Sequence changes in a nanobody designed against ENPP4

Our target is human ENPP4: LPPKLLLVSFDGFRADYLKNYEFPHLQNFIKEGVLVEHVKNVFITKTFPNHYSIVTGLYEESHGIVANSMYDAVTKKHFSDSNDKDPFWWNEAVPIWVTNQLQENRSSAAAMWPGTDVPIHDTISSYFMNYNSSVSFEERLNNITMWLNNSNPPVTFATLYWEEPDASGHKYGPEDKENMSRVLKKIDDLIGDLVQRLKMLGLWENLNVIITSDHGMTQCSQDRLINLDSCIDHSYYTLIDLSPVAAILPKINRTEVYNKLKNCSPHMNVYLKEDIPNRFYYQHNDRIQPIILVADEGWTIVLNESSQKLGDHGYDNSLPSMHPFLAAHGPAFHKGYKHSTINIVDIYPMMCHILGLKPHPNNGTFGHTKCLLVDQWCI

Our starting nanobody, numbered sequentially along its chain, is: EVQLVESGGGVVQPGRSLRLSCAASGFTFDDYAMHWVRQAPGKGLEWIGNIYHSGSKFYNPSLKSLVTISRDDSTNTLYLQMNSLRAEDTAIYYCARSKITYKYGDWKESPFDYWGKGTLVTVSS

In silico complex, binder last:
């Protein structure tokens, strides 16, 4: 009987939402399982990089998905909506669903987790959905549960991705208690539906379930804008990504571009690539541009005087507002245990342990998560 | 059927104020950013500003002190308040919509997919 694992992400679920809003279904899930109150994610604190870090155990510089918008100077390729399925971008690492389905008598299933509709190392998830934000949570869950119940070889690792509360966090900002309360109640209802569906199908008792997220969300404001056009002419650089971490490819001498930017705003740090703080683990990849700009929390880098978002993420990964949580339930996990903090890269070796997979070289530390697991002695 | 119907235009003396309305129907108003755009005779289109469902507003910097955009979601109506009108404000004023969509945490605003027929404002003594 191979162990089974379902990994669920609710995009943009800030850790302190658990303290500040009511989640009867999620709290019941936690009560019968484990909670990690803060997950320290990777810099930059964006969706594609952090989802890939969860499933590879690698920092962004090592897995190559270094942002949601990227440029590779060697190949001259741009990462975009039309180009996000090119295996070139994803092939610098081996995600856990590839390792899993290459084992004898195992397959993997995916409902829209980033990268699962891409043939990475010539291997695509055994069952998957092409990304389509119009597909309901119920339909995603129906497909995942059907595959978990009815596949030969059996699905032993499954992923499920949902766009909320990230989408609403951008739209309203995390400080809009009325709208965020409504959104978060809907998410809790979806978690209740997930648990109830697994129980009804006889999966609940023998399936390990992780519910986590990639990052949090911070409040933005029209009063906190950094206008890049007031500091430097567009003609001096190519803009690869804008906010809150701008990626700058100089068209003229790099030092000249740096000097024009370094005093642009007291609310923005300007780094030459070699000067990026070591704690970010964000330097050793050709997709990281020669100059990056890192806005202070809640500040937005703009090319004009407008911004479309009331909440954003991507900031320094030391900020508590950027941290998600992790909850888990199933035969591998203790009941009623709370843990304060892990690193997001630690999730990968833990999942490999649960599934009986040999992890690829990674940045996670199994010891950080062993207290969550019944087959490990915490002391 | 999607409809955007502007009203409130006409002839107005310089220095006066005018409020334009845009009545929306045939779509979920809350799913769209709403915009005002104008076109003076013989000139290109000039973006005035927008307003999101959240109430966030953005204005063309050259017009920011002269205009206010608002929306009433109970009546699906977009408004443009213009003050201290000048002869150069003579134009056809259009409302337009753009859809907000999300893909893997990316918030994207589509190009304008529908425009009203416009309302003419003439500022003359």
């Amino acid at each position: 009987l191979p162990p089974k694992l379902l990994l669920v992400s609710f995009d943009g679920f800030r850790a302190d939402y658990l303290k500040n809003y009511e989640f009867p279904h999620l709290q019941n899930f936690i009560k019968e399982g484990v909670l990690v109150e803060h997950v320290k994610n990777v810099f930059i604190t964006k969706t594609f990089p952090n989802h890939y870090s969860i499933v590879t155990g690698l920092y962004e510089e090592s897995h190559g998905i270094v942002a949601n918008s990227m440029y590779d100077a060697v190949t001259k390729k741009h990462f975009s909506d039309s180009n996000d399925k090119d295996p070139f971008w994803w092939n610098e690492a081996v995600p856990i669903w590839v390792t899993n389905q290459l084992q004898e008598n195992r397959s993997s299933a995916a409902a829209m987790w980033p990268g699962t509709d891409v043939p990475i190392h010539d291997t695509i998830s055994s069952y998957f959905m092409n990304y389509n934000s119009s597909v309901s949570f119920e339909e995603r869950l129906n497909n995942i549960t059907m595959w978990l119940n009815n596949s030969n070889p059996p699905v032993t690792f499954a992923t499920l991705y949902w766009e909320e509360p990230d989408a609403s966090g951008h739209k309203y900002g995390p400080e809009d208690k009325e709208n965020m309360s409504r959104v978060l109640k809907k998410i809790d209802d979806l978690i209740g539906d997930l648990v109830q569906r697994l129980k009804m199908l006889g999966l609940w008792e023998n399936l390990n379930v992780i519910i986590t997220s990639d990052h949090g969300m911070t409040q933005c404001s029209q009063d906190r804008l950094i206008n890049l056009d007031s500091c430097i002419d567009h003609s001096y650089y190519t803009l690869i990504d804008l906010s809150p971490v701008a990626a700058i490819l100089p068209k003229i001498n790099r030092t000249e571009v740096y000097n024009k930017l370094k005093n642009c705003s007291p609310h923005m740090n300007v780094y030459l690539k070699e000067d990026i703080p070591n704690r970010f683990y964000y330097q050793h990849n050709d997709r990281i541009q020669p100059i990056i700009l890192v806005a202070d929390e809640g500040w937005t880098i703009v090319l004009n005087e407008s911004s479309q978002k009331l909440g954003d993420h991507g900031y320094d990964n030391s900020l508590p507002s950027m941290h998600p949580f992790l909850a888990a339930h199933g035969p591998a996990f203790h009941k009623g245990y709370k843990h304060s903090t892990i690193n997001i890269v630690d999730i990968y070796p833990m999942m490999c342990h649960i599934l009986g997979l040999k992890p690829h070289p990674n940045n996670g530390t199994f010891g950080h998560t062993k207290c969550l697991l019944v087959d490990q002695w915490c002391i | 059927e999607v409809q955007l119907v502007e009203s409130g235009g006409g002839v107005v003396q310089p220095g006066r104020s005018l409020r334009l309305s845009c009545a929306a129907s045939g779509f979920t108003f809350d799913d769209y950013a709403m915009h005002w755009v104008r076109q003076a005779p013989g000139k290109g289109l000039e973006w005035i500003g927008n307003i999101y469902h959240s109430g966030s507003k953005f204005y063309n910097p050259s017009l920011k002190s002269l205009v206010t955009i608002s929306r009433d979601d109970s009546t699906n109506t977009l408004y443009l308040q213009m003050n201290s009108l000048r002869a150069e404000d003579t134009a056809i004023y259009y409302c337009a919509r753009s859809k907000i969509t999300y893909k893997y945490g990316d918030w994207k605003e589509s190009p304008f997919d529908y425009w009203g027929k416009g309302t003419l404002v003439t500022v003359s003594s």

The structures and outcomes we discuss are all computed from models of the binding interface rather than measured.

Round 1. We begin with T101R and P111Y, both in the nanobody's CDR3 loop, and predicted binding is unchanged. Neither the starting design nor this variant can be placed reliably on the target, so we have no contacts to compare. The starting design remains the template, the best design so far, on which we make the next change.

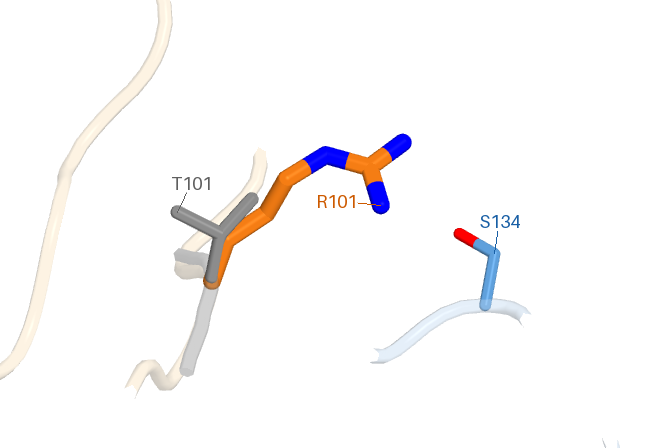
T101R is shown near target Ser134, with the old side chain in gray, the new one in orange and the target in blue. These views use one predicted model apiece and draw its polar contacts as dashes; the discussion ignores those that don't recur across predictions.

Round 2. The CDR3 change Y102W is predicted to improve binding. With tyrosine here, the nanobody has no dependable placement; with tryptophan it settles, and Trp102 rests against target Ala167, His170, Lys171 and Lys309. The broader ring probably suits a surface made of a methyl group, a histidine ring and the hydrocarbon stems of lysines. Trp102 goes into the template.

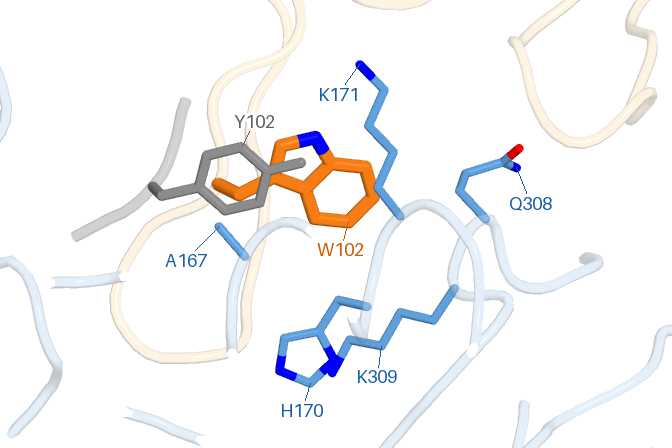
Y102W is shown with target Ala167, His170, Lys171, Gln308 and Lys309.

Round 3. With G105S and E109Q in CDR3, predicted binding is reduced. In the template, the Gly105 backbone hydrogen-bonds to target Asp166 and Lys309, while Glu109 has no lasting contact. The variant's position is uncertain. One change restricts a flexible backbone and the other removes a charge, but this round cannot separate their effects. We keep neither.

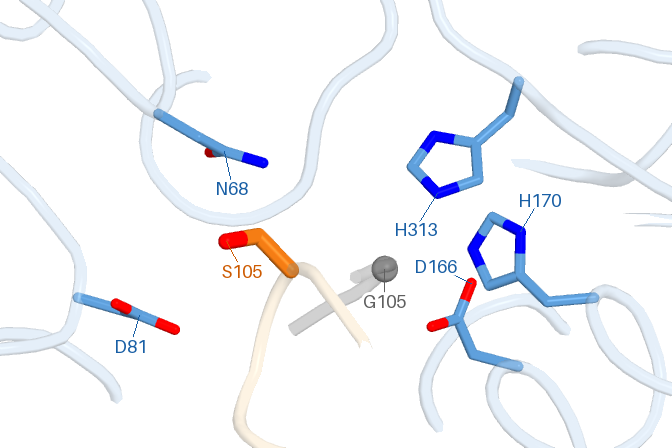
G105S is shown with target Asn68, Asp81, Asp166, His170 and His313.

Round 4. Next come Y104R and K108Y in CDR3, and predicted binding is improved. Tyr104 lies against target Thr47, Phe48, Asp81, Tyr131 and Tyr161, with a backbone hydrogen bond to target Asn68. Arg104 gives up that bond and the Thr47 packing, keeps the other neighbors, and adds salt bridges to target Asp81 and Asp84. Arginine seems well suited here, since its flat, charged tip can lie among aromatic rings while pairing with acids. Elsewhere, binder Ser54 meets target Gln308, binder Asp106 no longer sits near the like-charged target Asp81, and binder Trp107 leaves target Lys309. Position 108 has no steady contact before or after, so Arg104 is the likelier contributor, though it is not tested alone. Both changes join the template.

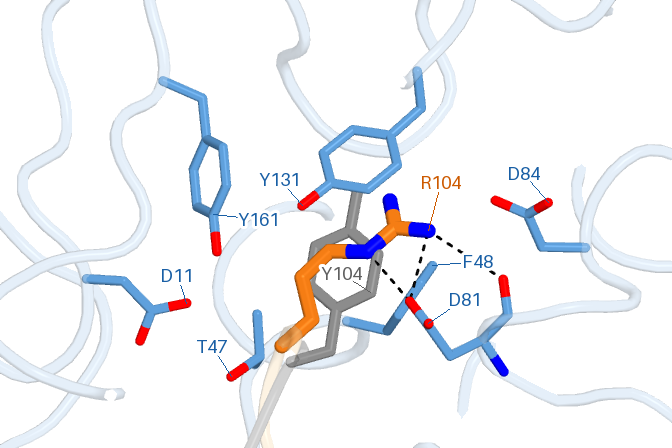
Y104R is shown among target Asp11, Thr47, Phe48, Asp81, Asp84, Tyr131 and Tyr161.

Round 5. Together, the CDR3 changes D106G, W107E and S110I are predicted to impair binding severely. Of the original residues, only Trp107 steadily touches the target, at Gln308, and the variant has no clear binding position. Trading that ring for an acid may cost useful packing, but the other changes could also reshape the loop. The template stands.

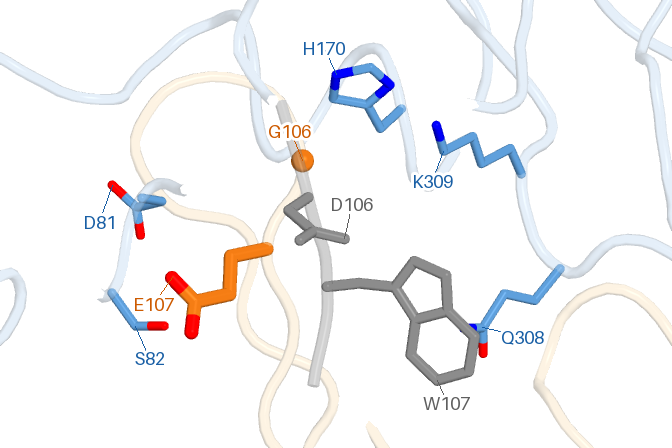
W107E and D106G are shown with target Asp81, Ser82, His170, Gln308 and Lys309.

Round 6. We move to CDR2 with H53E, and predicted binding is greatly reduced. His53 leans on target Lys171 and hydrogen-bonds to its backbone; with Glu53, the nanobody cannot be placed with confidence. You might expect an acid to suit a nearby lysine, but the histidine's shape and hydrogen bonding seem to matter more. We keep His53.

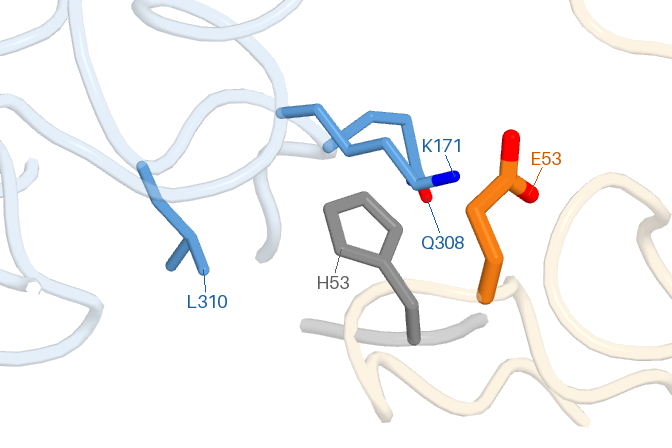
H53E is shown with target Lys171, Gln308 and Leu310.

Round 7. In CDR1, D30L is predicted to impair binding sharply. Asp30 sits against target Lys171 and Tyr172, forming a salt bridge with the first and a hydrogen bond with the second. Leucine branches similarly, but its side chain can make neither bond, which probably explains why the modelled complex becomes uncertain. Asp30 stays.

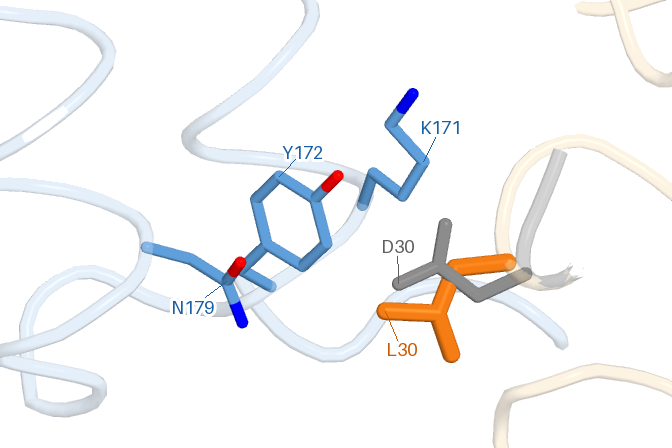
D30L is shown with target Lys171, Tyr172 and Asn179.

Round 8. Now we take E109Q alone, and predicted binding is greatly reduced. The nanobody loses its defined placement, although Glu109, in CDR3, has no steady partner on the target. The contacts do not explain this; perhaps the charge helps hold the loop's shape. We keep Glu109, noting that its replacement could account for round 3.

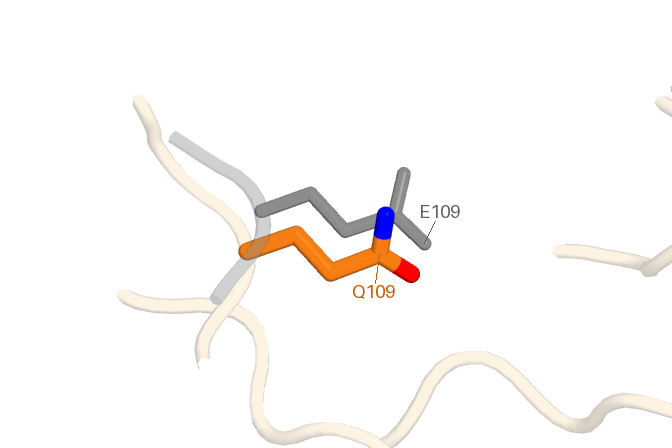
E109Q is shown, with no target residue close enough to draw.

Round 9. Pairing K103L with G105S in CDR3 is predicted to improve binding. Position 103 only grazes target Asp81, whether as lysine or leucine. Gly105, in this template, merely brushes target Asn68, Asp166, His170, Lys309 and His313. Ser105 instead fits against target Phe48, Asn68 and Asp81, and hydrogen-bonds to Asp81 through both backbone and side chain. Binder Arg104 also gains a backbone hydrogen bond to that aspartate, and binder Phe58 meets target Ser306. A small hydroxyl group plausibly anchors the loop here, although we cannot separate its contribution from that of Leu103. We carry both forward. Notice that a change discarded in one pairing, as G105S is in round 3, can be worth revisiting in another setting.

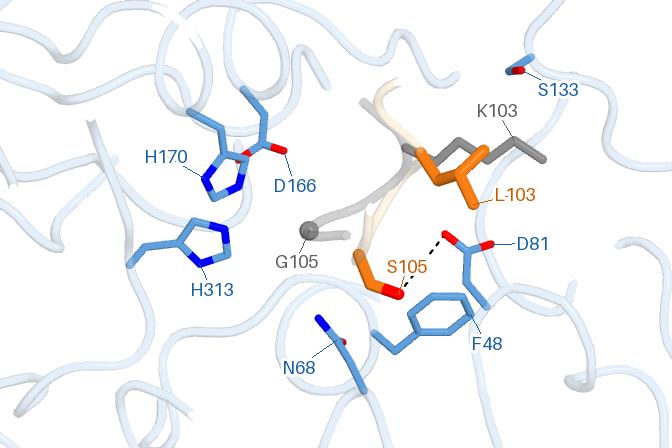
G105S and K103L are shown with target residues including Phe48, Asn68, Asp81, Asp166 and His170.

Round 10. Back in CDR2, S54Y is predicted to impair binding badly. Ser54 nestles against target Gln308 and Leu310, whereas the tyrosine variant finds no reliable position. The likely reason is that this spot has too little room for an aromatic ring. The template keeps its serine.

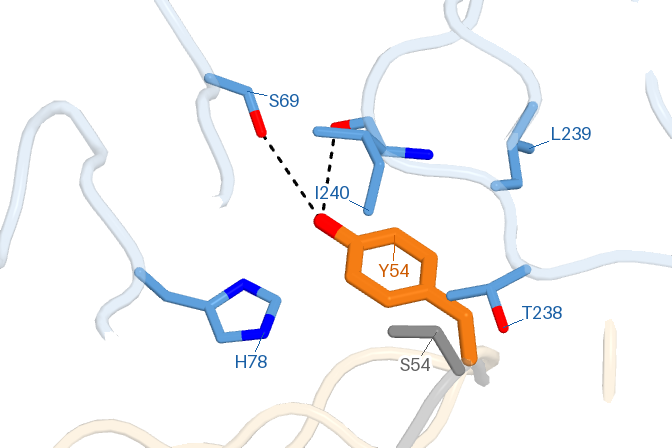
S54Y is shown with the old binder laid onto the new pose, near target Ser69, His78, Thr238, Leu239 and Ile240.

Round 11. When we combine D106G and E109Q in CDR3, predicted binding is much reduced. Asp106 only skims target Asp81 and Glu109 has no lasting contact, so direct interactions do not explain the variant's uncertain placement. Given round 8, E109Q may be enough to cause it, leaving the effect of D106G open. Both are dropped.

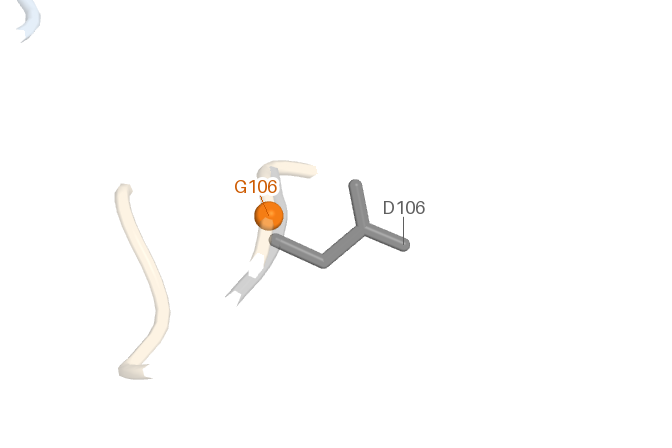
D106G is shown, with no target residue near enough to include.

Round 12. K99E reverses a charge in CDR3, and predicted binding is sharply reduced. Lys99 has no persistent contact with the target, yet the Glu99 variant has no trustworthy placement. Any explanation is therefore indirect, perhaps a disturbed balance of charges within the loop. We retain Lys99.

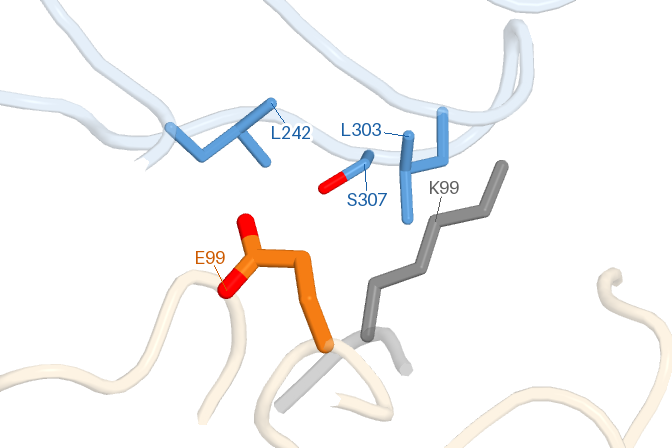
K99E is shown with the old binder superimposed on the new pose, near target Leu242, Leu303 and Ser307.

Round 13. Next door, I100T is predicted to impair binding severely. Ile100 also lacks a steady target contact, so again the contacts cannot tell us why the complex becomes poorly defined. The smaller, more polar threonine may weaken packing that supports CDR3. Ile100 stays.

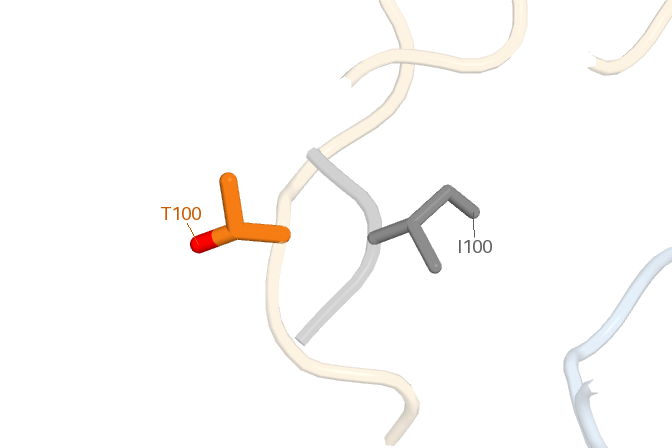
I100T is shown with the old binder laid onto the new pose and no target residue close enough to draw.

Round 14. We combine H53E in CDR2 with D106G and Y114V in CDR3, and predicted binding is greatly reduced. In the template, His53 packs against target Lys171 and bonds to its backbone, Asp106 grazes target Asp81, and Tyr114 has no steady contact. The variant cannot be positioned reliably. Round 6 suggests that H53E could suffice, so we learn little about the other changes. The template is retained.

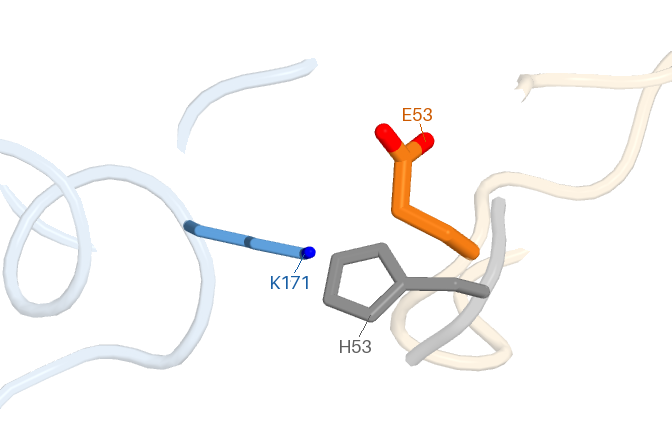
H53E is shown beside target Lys171, with the old binder superimposed on the new pose.

The best design is the template from round 9, carrying Y102W, K103L, Y104R, G105S and K108Y: EVQLVESGGGVVQPGRSLRLSCAASGFTFDDYAMHWVRQAPGKGLEWIGNIYHSGSKFYNPSLKSLVTISRDDSTNTLYLQMNSLRAEDTAIYYCARSKITWLRSDWYESPFDYWGKGTLVTVSS

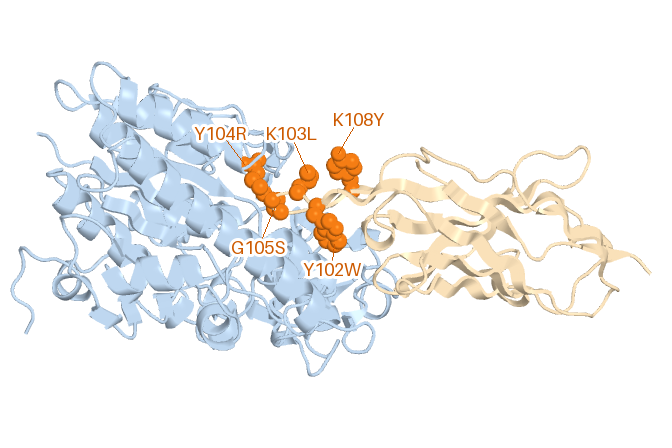
The whole final complex is shown with the target in pale blue, the binder in pale orange and the side chains that differ from the start as orange spheres.

So what does this target want? Predicted binding is far better than at the start, though the modelled interface is still weak. In CDR3, the predictions favor a broad aromatic at 102 against target Ala167, His170, Lys171 and Lys309. They also favor a long, positive side chain at 104 reaching target Asp81 and Asp84, and a small hydrogen-bond donor at 105 beside Asp81, with the caution that these arrive alongside Tyr108 and Leu103, respectively.

In the other loops, the favored design surrounds target Lys171 with acids at 30 and 31 and a histidine at 53, and keeps position 54 small against target Gln308 and Leu310. Binder Tyr52 and Trp107 add aromatic packing on that glutamine, while binder Ser56 and Phe58 engage the area around target Ser306. Positions 31, 52, 56 and 58 are never varied, so we know only their modelled contacts.

Finally, the predictions argue against a hydrophobic residue at 30, an acid at 53 and bulk at 54. They also favor keeping binder Lys99, Ile100 and Glu109: none steadily touches the target, yet the single change tried at each is predicted to impair binding greatly.